# Fitting a minibinder to dephospho-CoA kinase

How can a small protein grip a surface where charged side chains, greasy patches and exposed backbone lie side by side? Covering nonpolar atoms usually helps, but every polar group taken out of water needs a new partner. That is the problem this site on dephospho-CoA kinase from Gammaproteobacteria poses for a 78-residue minibinder.

Target sequence: MLAIGLTGGIGSGKTQVSDHFAELGVPIIDTDIIARERVAPGQPALADIATAFGRDILTPEGHLNRRALRQLIFDQPDKRRQLEEILHPRIRAEVRSRLRTLATPWCIIVIPLLLESTQQDLVQRILLVDAPAELQLSRTMLRDNVEADEVRKIMASQASRQSRLDLADDVIVNEGSLEQLWQEVEKMYQFYNHLASSCQNH

Starting binder: MKEEIKKVKDKFLDNVPDDISFEGLFLKYVEFMGELKDLVEENGEGSEEEIDEFVKDFNRGFEFYMSLEFDEYDESNQ

Backbone model:
Amino acid sequence: MLAIGLTGGIGSGKTQVSDHFAELGVPIIDTDIIARERVAPGQPALADIATAFGRDILTPEGHLNRRALRQLIFDQPDKRRQLEEILHPRIRAEVRSRLRTLATPWCIIVIPLLLESTQQDLVQRILLVDAPAELQLSRTMLRDNVEADEVRKIMASQASRQSRLDLADDVIVNEGSLEQLWQEVEKMYQFYNHLASSCQNH
Amino acid sequence: MKEEIKKVKDKFLDNVPDDISFEGLFLKYVEFMGELKDLVEENGEGSEEEIDEFVKDFNRGFEFYMSLEFDEYDESNQ
């Protein structure tokens, strides 16, 4: 099984890319969806989280407390790593379980950020959806409430974008047209069909 | 430099409402990154590497939080 990791920055068009691959018949395993499922009320991971961090990590309704989660993740790196250690093995196990049920020669695993992620070993090849800063801005921002020039400067400084480019095996450049984007997806679809056939034959 | 980074981070965290939207949080993140860039320019040589290492770790946490709390890509693509 050839597993292609799909990543892209905020507003890159990654969802349009994965949707079009799905329309072409490619199985999609979305790790963001899996992660949210694993922290829903009643899930075993949530009980482990509450044991590790105390009941204040939960709301009275049994959901993760958004404020407490922000404090843990953004302010306490050691505790963030503990949280990751609870969740990542479960996410990986679910991804591997879904991979075993696939009959296709290849698939897409959507991974929102692959920078030093424990999820990189799930994939053999990385596809990046890359978009100009202006396009990312228009897709993610409330136009009237944002100083666009400041956002452009920050996105153009590109430490995170360059790290993704450095890791990528393949790049789809999103220039803003859905038709252009779909053409790029279809080219990559043919390429991955070829790669998957070559790997299985040898 | 750790103290200056902490002050900027605390300002970011203090200004995030409990019910903030995906777009609202992204805007505050952008402002935070801009303030860190200003900090590099103000402190000169040696500070850039320390701030880059902090940003790398922070961005991992930011992406992790966003994946748990928002359907971030559906919202940004609508």
């Amino acid at each position: 099984m050839l597993a292609i990791g799909l990543t892209g920055g905020i507003g890159s068009g990654k969802t349009q890319v994965s949707d079009h691959f799905a329309e072409l018949g490619v199985p999609i395993i979305d790790t963001d969806i899996i992660a949210r499922e694993r922290v829903a009320p009643g899930q075993p991971a949530l009980a482990d989280i509450a044991t590790a961090f105390g009941r204040d990590i939960l709301t009275p309704e049994g959901h993760l407390n958004r404020r407490a989660l922000r404090q843990l993740i953004f302010d306490q790196p050691d505790k963030r790593r503990q949280l990751e250690e609870i969740l990542h093995p479960r996410i990986r196990a679910e991804v591997r379980s879904r991979l075993r049920t696939l009959a296709t020669p290849w698939c897409i695993i959507v991974i929102p950020l692959l920078l030093e992620s424990t999820q990189q070993d799930l994939v053999q090849r990385i596809l990046l959806v890359d978009a100009p800063a202006e396009l990312q801005l228009s897709r993610t921002m409330l136009r009237d409430n944002v100083e666009a020039d400041e956002v452009r400067k920050i996105m153009a400084s590109q430490a995170s974008r360059q790290s993704r480019l450095d890791l990528a095996d393949d790049v789809i450049v999103n220039e803003g047209s859905l038709e252009q984007l779909w053409q790029e997806v279809e080219k990559m679809y043919q390429f991955y069909n070829h790669l998957a056939s070559s790997c299985q034959n040898h | 430099m750790k103290e200056e980074i902490k002050k900027v981070k605390d300002k970011f965290l203090d200004n995030v409402p409990d019910d903030i939207s995906f777009e609202g949080l992204f805007l505050k993140y952008v402002e935070f990154m801009g303030e860190l860039k200003d900090l590099v320019e103000e402190n000169g040589e040696g500070s850039e590497e320390e701030i880059d290492e902090f940003v790398k770790d922070f961005n991992r946490g930011f992406e992790f939080y966003m994946s748990l709390e928002f359907d971030e890509y559906d919202e940004s693509n609508q």

All structures and changes in binding described here come from computation, not measurement. Each design mutates the running best, initially the starting binder, and is compared with it.

## L68Q

What does L68Q, in the binder's third helix, do?

Prediction: It is computed to be strongly unfavorable. Binder L68 nestles among target V39, L69 and L87, and the mutant cannot be placed reliably. Glutamine's amide probably finds no partner in this greasy patch.

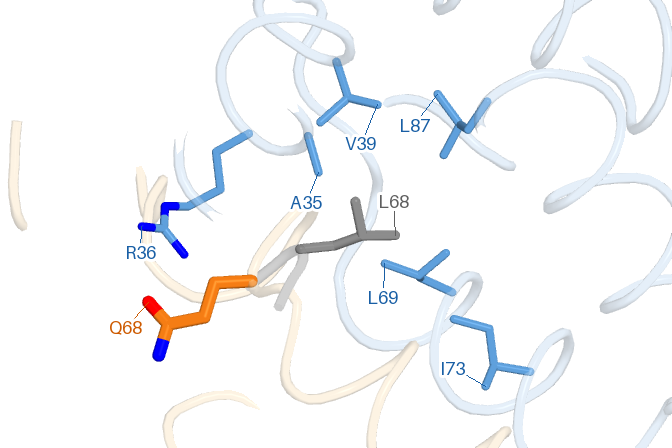
L68Q overlaid on the earlier pose, with the old side chain gray, the new one orange, and target residues including V39, L69 and L87 blue. Only one of the repeated predictions is pictured each time, with dashes for its possible hydrogen bonds; the discussion ignores those that don't recur across predictions.

## F26Y

How does F26Y, in the second helix, fare?

Prediction: Predicted affinity is essentially unchanged, and F26 stays. Both rings touch target I10. Tyrosine loses target T140, and its added hydroxyl makes no evident hydrogen bond.

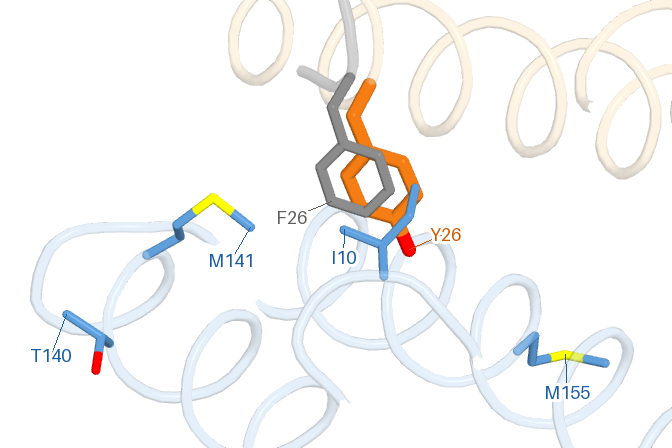
F26Y beside target I10 and T140.

## R60K/F62H/L68A/D71L

What follows from R60K/F62H/L68A/D71L, across the third and fourth helices?

Prediction: The design scores far below the running best, and its placement is uncertain. Originally, binder R60 and D71 pair with target E84 and R36, while binder F62 touches target I10 and F74. Shrinking binder L68 plausibly leaves a gap, but no single mutation can be blamed.

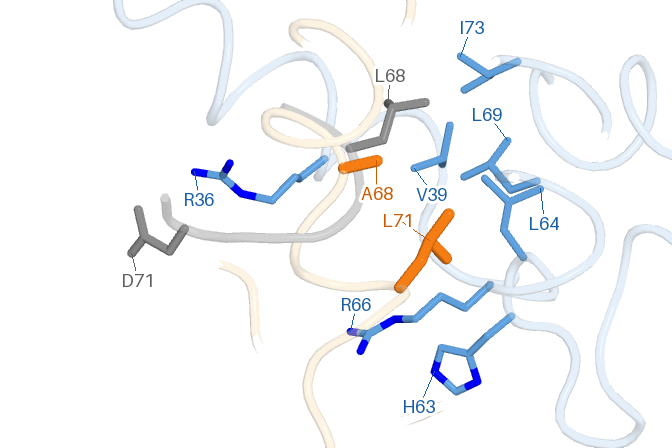
L68A and D71L overlaid on the earlier pose, near target R36, V39 and L69.

## V30I

Does V30I, in the second helix, matter?

Prediction: It scores about level with the running best and is not kept. Valine rests against target V151 and I154, whereas the larger isoleucine only grazes target E150 and I154.

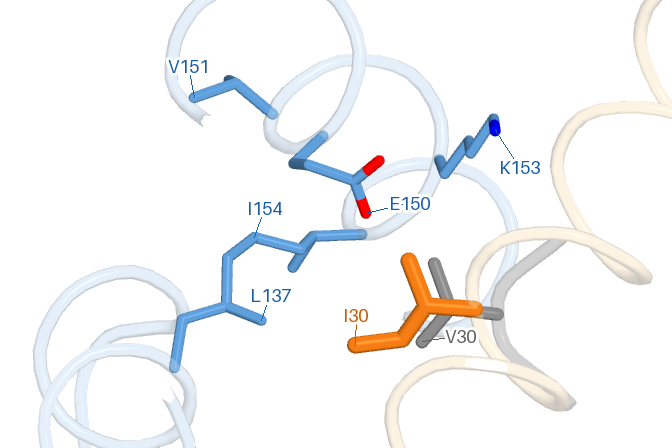
V30I near target E150, V151 and I154.

## Y65L

What happens with Y65L, in the third helix?

Prediction: Predicted affinity falls. Leucine keeps tyrosine's contacts with target L69, R70, I73 and F74 but cannot hydrogen-bond to R70. That loss may contribute, along with lost salt bridges from binder D18 to target R70 and binder R60 to target E84.

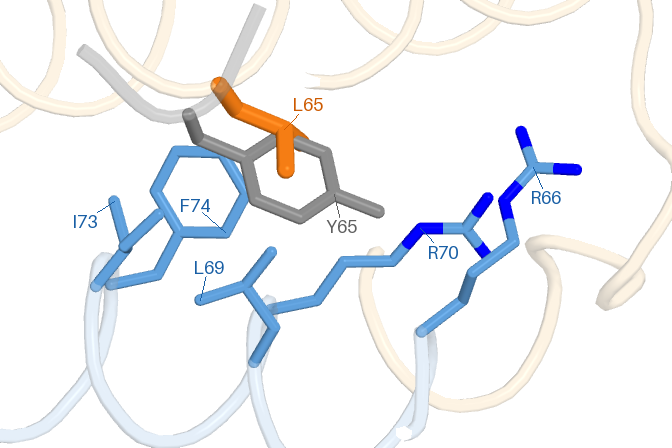
Y65L among target L69, R70, I73 and F74.

## E69I

What is the effect of E69I, at the end of the third helix?

Prediction: It is computed to be favorable and becomes the running best. Isoleucine gives up a salt bridge to target R66 yet still lies against target R66 and L69. Exposed salt bridges often contribute little, and a nonpolar group may better suit the leucine and the arginine's carbon stem.

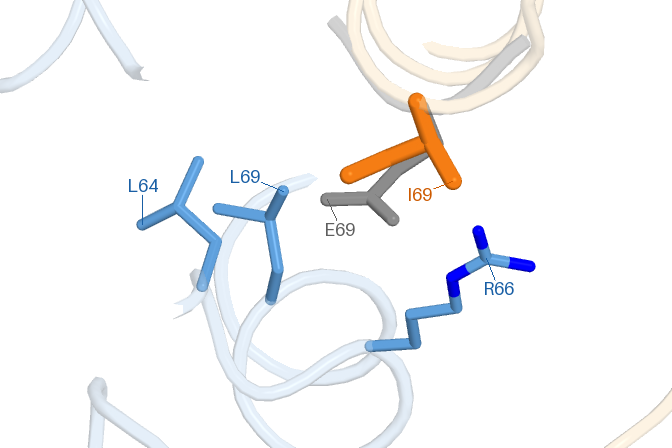
E69I beside target L64, R66 and L69.

## N77V

How does N77V, in the fourth helix, compare?

Prediction: It scores below the running best. Binder N77 hydrogen-bonds to the backbone of target G11 and S12 and to the S12 side chain, while its own backbone engages target T15, Q16 and R139. Valine merely brushes target R143, suggesting that the amide anchors this whole network.

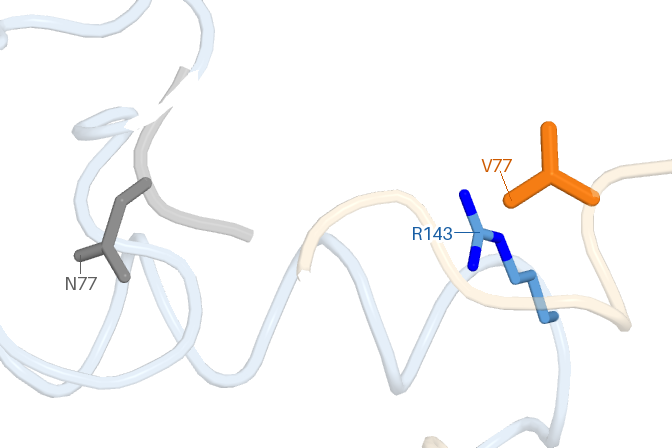
N77V near target R143, with the old binder overlaid on the new pose.

## I20Y

What does I20Y do in the loop after the first helix?

Prediction: Predicted affinity falls sharply. Isoleucine hardly reaches target R66 and R70, whereas the new residue hydrogen-bonds to both. However, binder P17 loses its backbone bond to target R70, and binder F12 leaves target F74. The new bonds may come at the cost of a better arrangement.

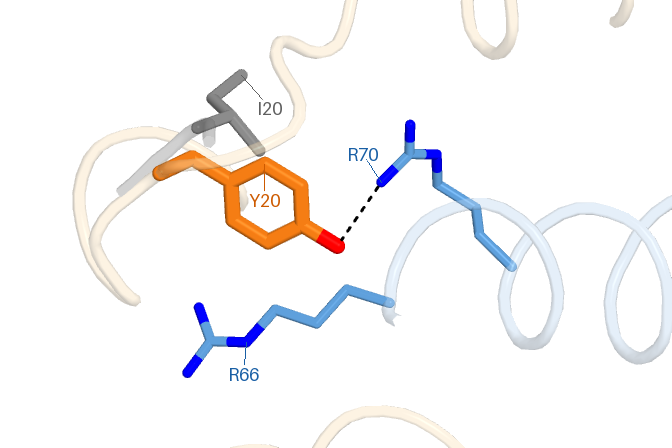
I20Y beside target R66 and R70.

## Y65M

Where does Y65M, in the third helix, leave the design?

Prediction: It scores far below the running best, with no dependable model of the complex. Binder Y65 hydrogen-bonds to target R70 and the backbone of target R66. Since leucine also fares worse, this position seems to need more than a greasy chain, perhaps both ring and hydroxyl.

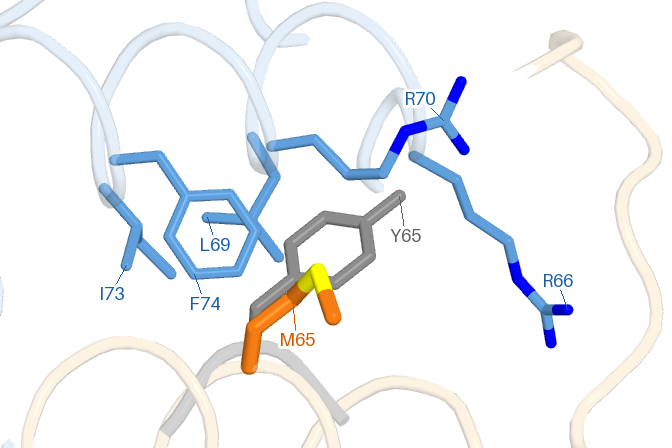
Y65M near target R66, R70 and F74.

## D71E

Does D71E, in the fourth helix, make a difference?

Prediction: Predicted affinity rises, and the mutation is carried forward. Aspartate forms a salt bridge with target R36, which glutamate only skims, so the contacts do not explain the gain. Glutamate's greater preference for helices is one possibility.

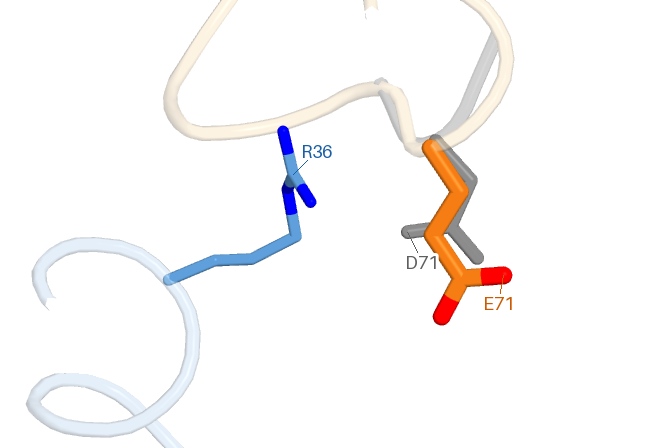
D71E beside target R36.

## R60M/F62L/F70Y/N77S

What comes of R60M/F62L/F70Y/N77S, spanning the third helix to the fourth?

Prediction: The combination is computed to be unfavorable. Binder position 60 loses its salt bridge to target E116, position 62 loses target I10, and serine fails to reproduce the asparagine's network. Binder Y70 gains a backbone bond to target R36. The earlier N77V result makes N77S a suspect, though it is not isolated here.

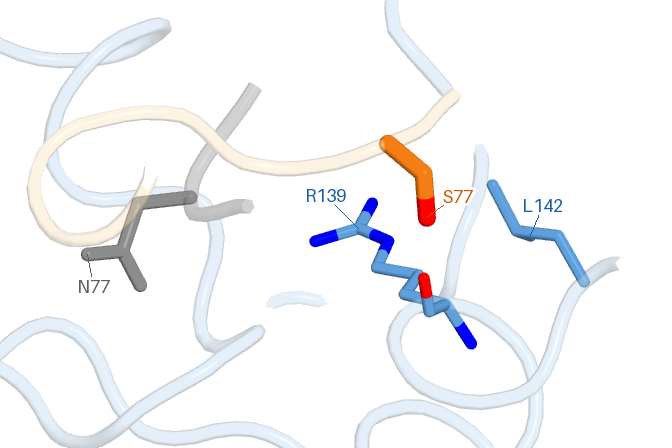
N77S near target R139 and L142, with the old binder overlaid on the new pose.

## L27F/E63W/E71L/Q78M

How does L27F/E63W/E71L/Q78M, spread over three helices and the tail, perform?

Prediction: Predicted affinity falls steeply, and no trustworthy binding arrangement emerges. Beforehand, binder E63 hydrogen-bonds to the backbone of target L113, and binder Q78 uses its backbone to engage target Q16 and R139. The other two positions make only glancing contact. Bulky tryptophan may not fit, but the four effects cannot be separated.

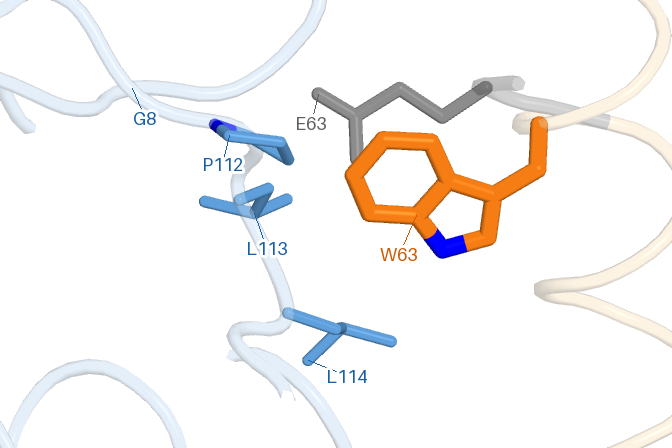
E63W overlaid on the earlier pose, near target P112, L113 and L114.

## K9L/R60Y/G61A/I69M

What results from K9L/R60Y/G61A/I69M, in the first and third helices?

Prediction: It scores above the running best and replaces it. Binder L9 touches target D75 without lysine's salt bridge. Binder Y60 trades arginine's pairing with target E116 for a hydrogen bond to target E84 and packing against E84, L113 and E116.

Binder A61 settles against target I73, F74 and R80, which glycine scarcely reaches, and binder M69 adds contact with target L64 and a backbone bond to target R66. Fuller packing plausibly helps, though this design alone cannot divide the credit.

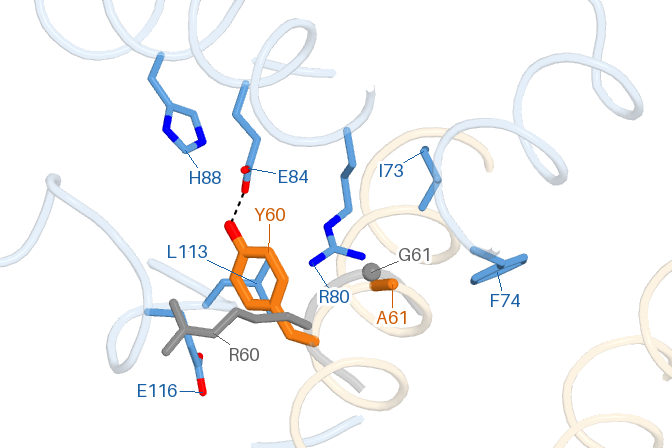
R60Y and G61A among target I73, F74, R80, E84 and E116.

## L9K

What does the reversal L9K, in the first helix, show?

Prediction: It is computed to be unfavorable, so L9 stays. Lysine regains its salt bridge to target D75, but binder K6 loses its own. This isolates a benefit of leucine in this setting, perhaps because it supplies packing while leaving the charge to K6.

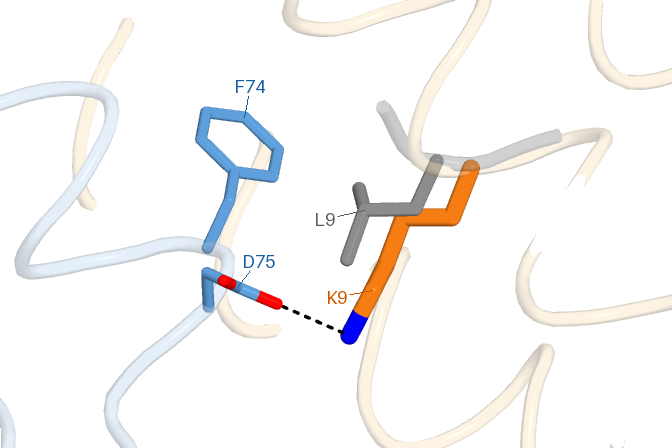
L9K beside target F74 and D75.

## Q78H

How does Q78H, at the binder's tip, fare?

Prediction: It is computed to be roughly neutral and is not adopted. Histidine keeps the contacts with target T15 and Q16 and adds a hydrogen bond to target D19, while binder N77 loses its backbone bond to target R139. The changes may offset each other.

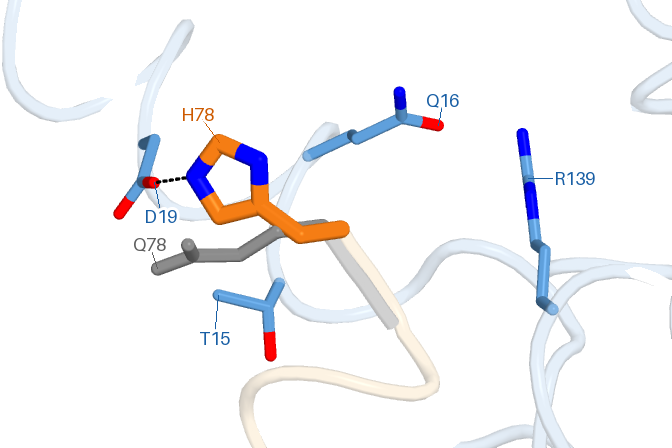
Q78H near target T15, Q16 and D19.

## F58E/F64Q/D74K/N77L

What does F58E/F64Q/D74K/N77L do in the third and fourth helices?

Prediction: It scores far below the running best. Binder E58 still touches target F74 but brings negative charge near target D75. Binder Q64 loses phenylalanine's snug fit against target I73, L83 and their neighbors, and binder L77 lacks the asparagine's hydrogen bonds. Binder K74 ends aspartate's charge conflict with target D30 and D32 but forfeits its salt bridge to target R36. Several of these changes could share the blame.

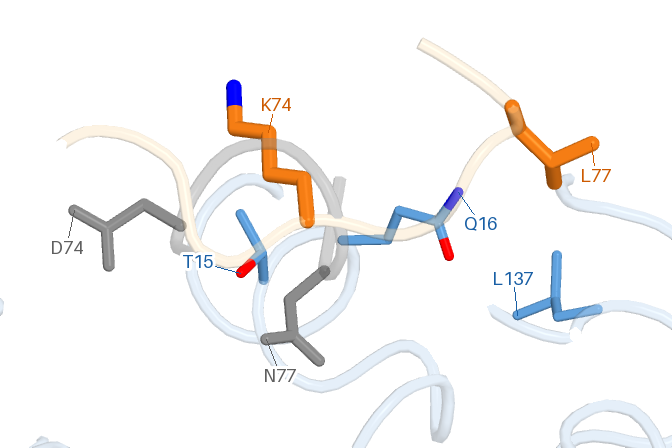
N77L and D74K near target T15 and Q16, with the old binder overlaid on the new pose.

## The resulting binder

The best design overall comes from K9L/R60Y/G61A/I69M. Relative to the start it carries K9L/R60Y/G61A/E69M/D71E, with much higher predicted affinity and a confidently modelled interface.

Final sequence: MKEEIKKVLDKFLDNVPDDISFEGLFLKYVEFMGELKDLVEENGEGSEEEIDEFVKDFNYAFEFYMSLMFEEYDESNQ

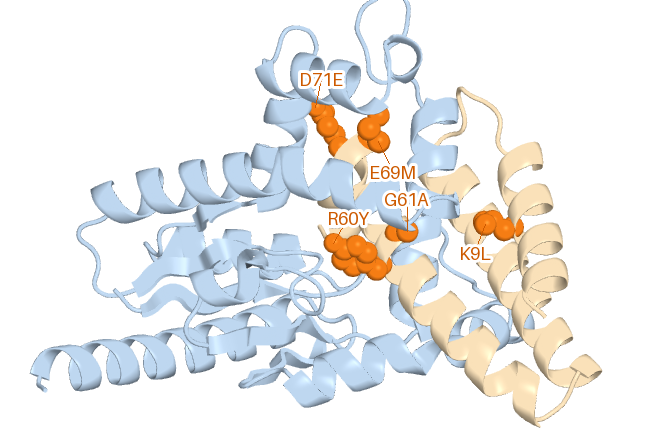
The whole final complex, with the target pale blue, the binder pale orange and side chains that differ from the start as orange spheres.

## What this target wants

The predictions favor a third helix rich in aromatic and nonpolar side chains. Single mutations support binder Y65 against target R70 and F74, binder L68 against target V39 and L87, and a nonpolar residue at binder position 69. Binder F58, Y60, A61, F62 and F64 extend this face, though their evidence comes only from contacts and combined mutations.

Beyond that helix, they favor binder N77 as a hydrogen-bonding anchor at target G11 and S12, leucine over lysine at binder position 9, and glutamate over aspartate at 71. Binder positions 26, 30 and 78 tolerate the substitutions tried.

The predictions argue against glutamine at binder position 68, leucine or methionine at 65, tyrosine at 20, and removing the amide at 77. An added salt bridge or hydrogen bond is best judged together with the contacts it displaces.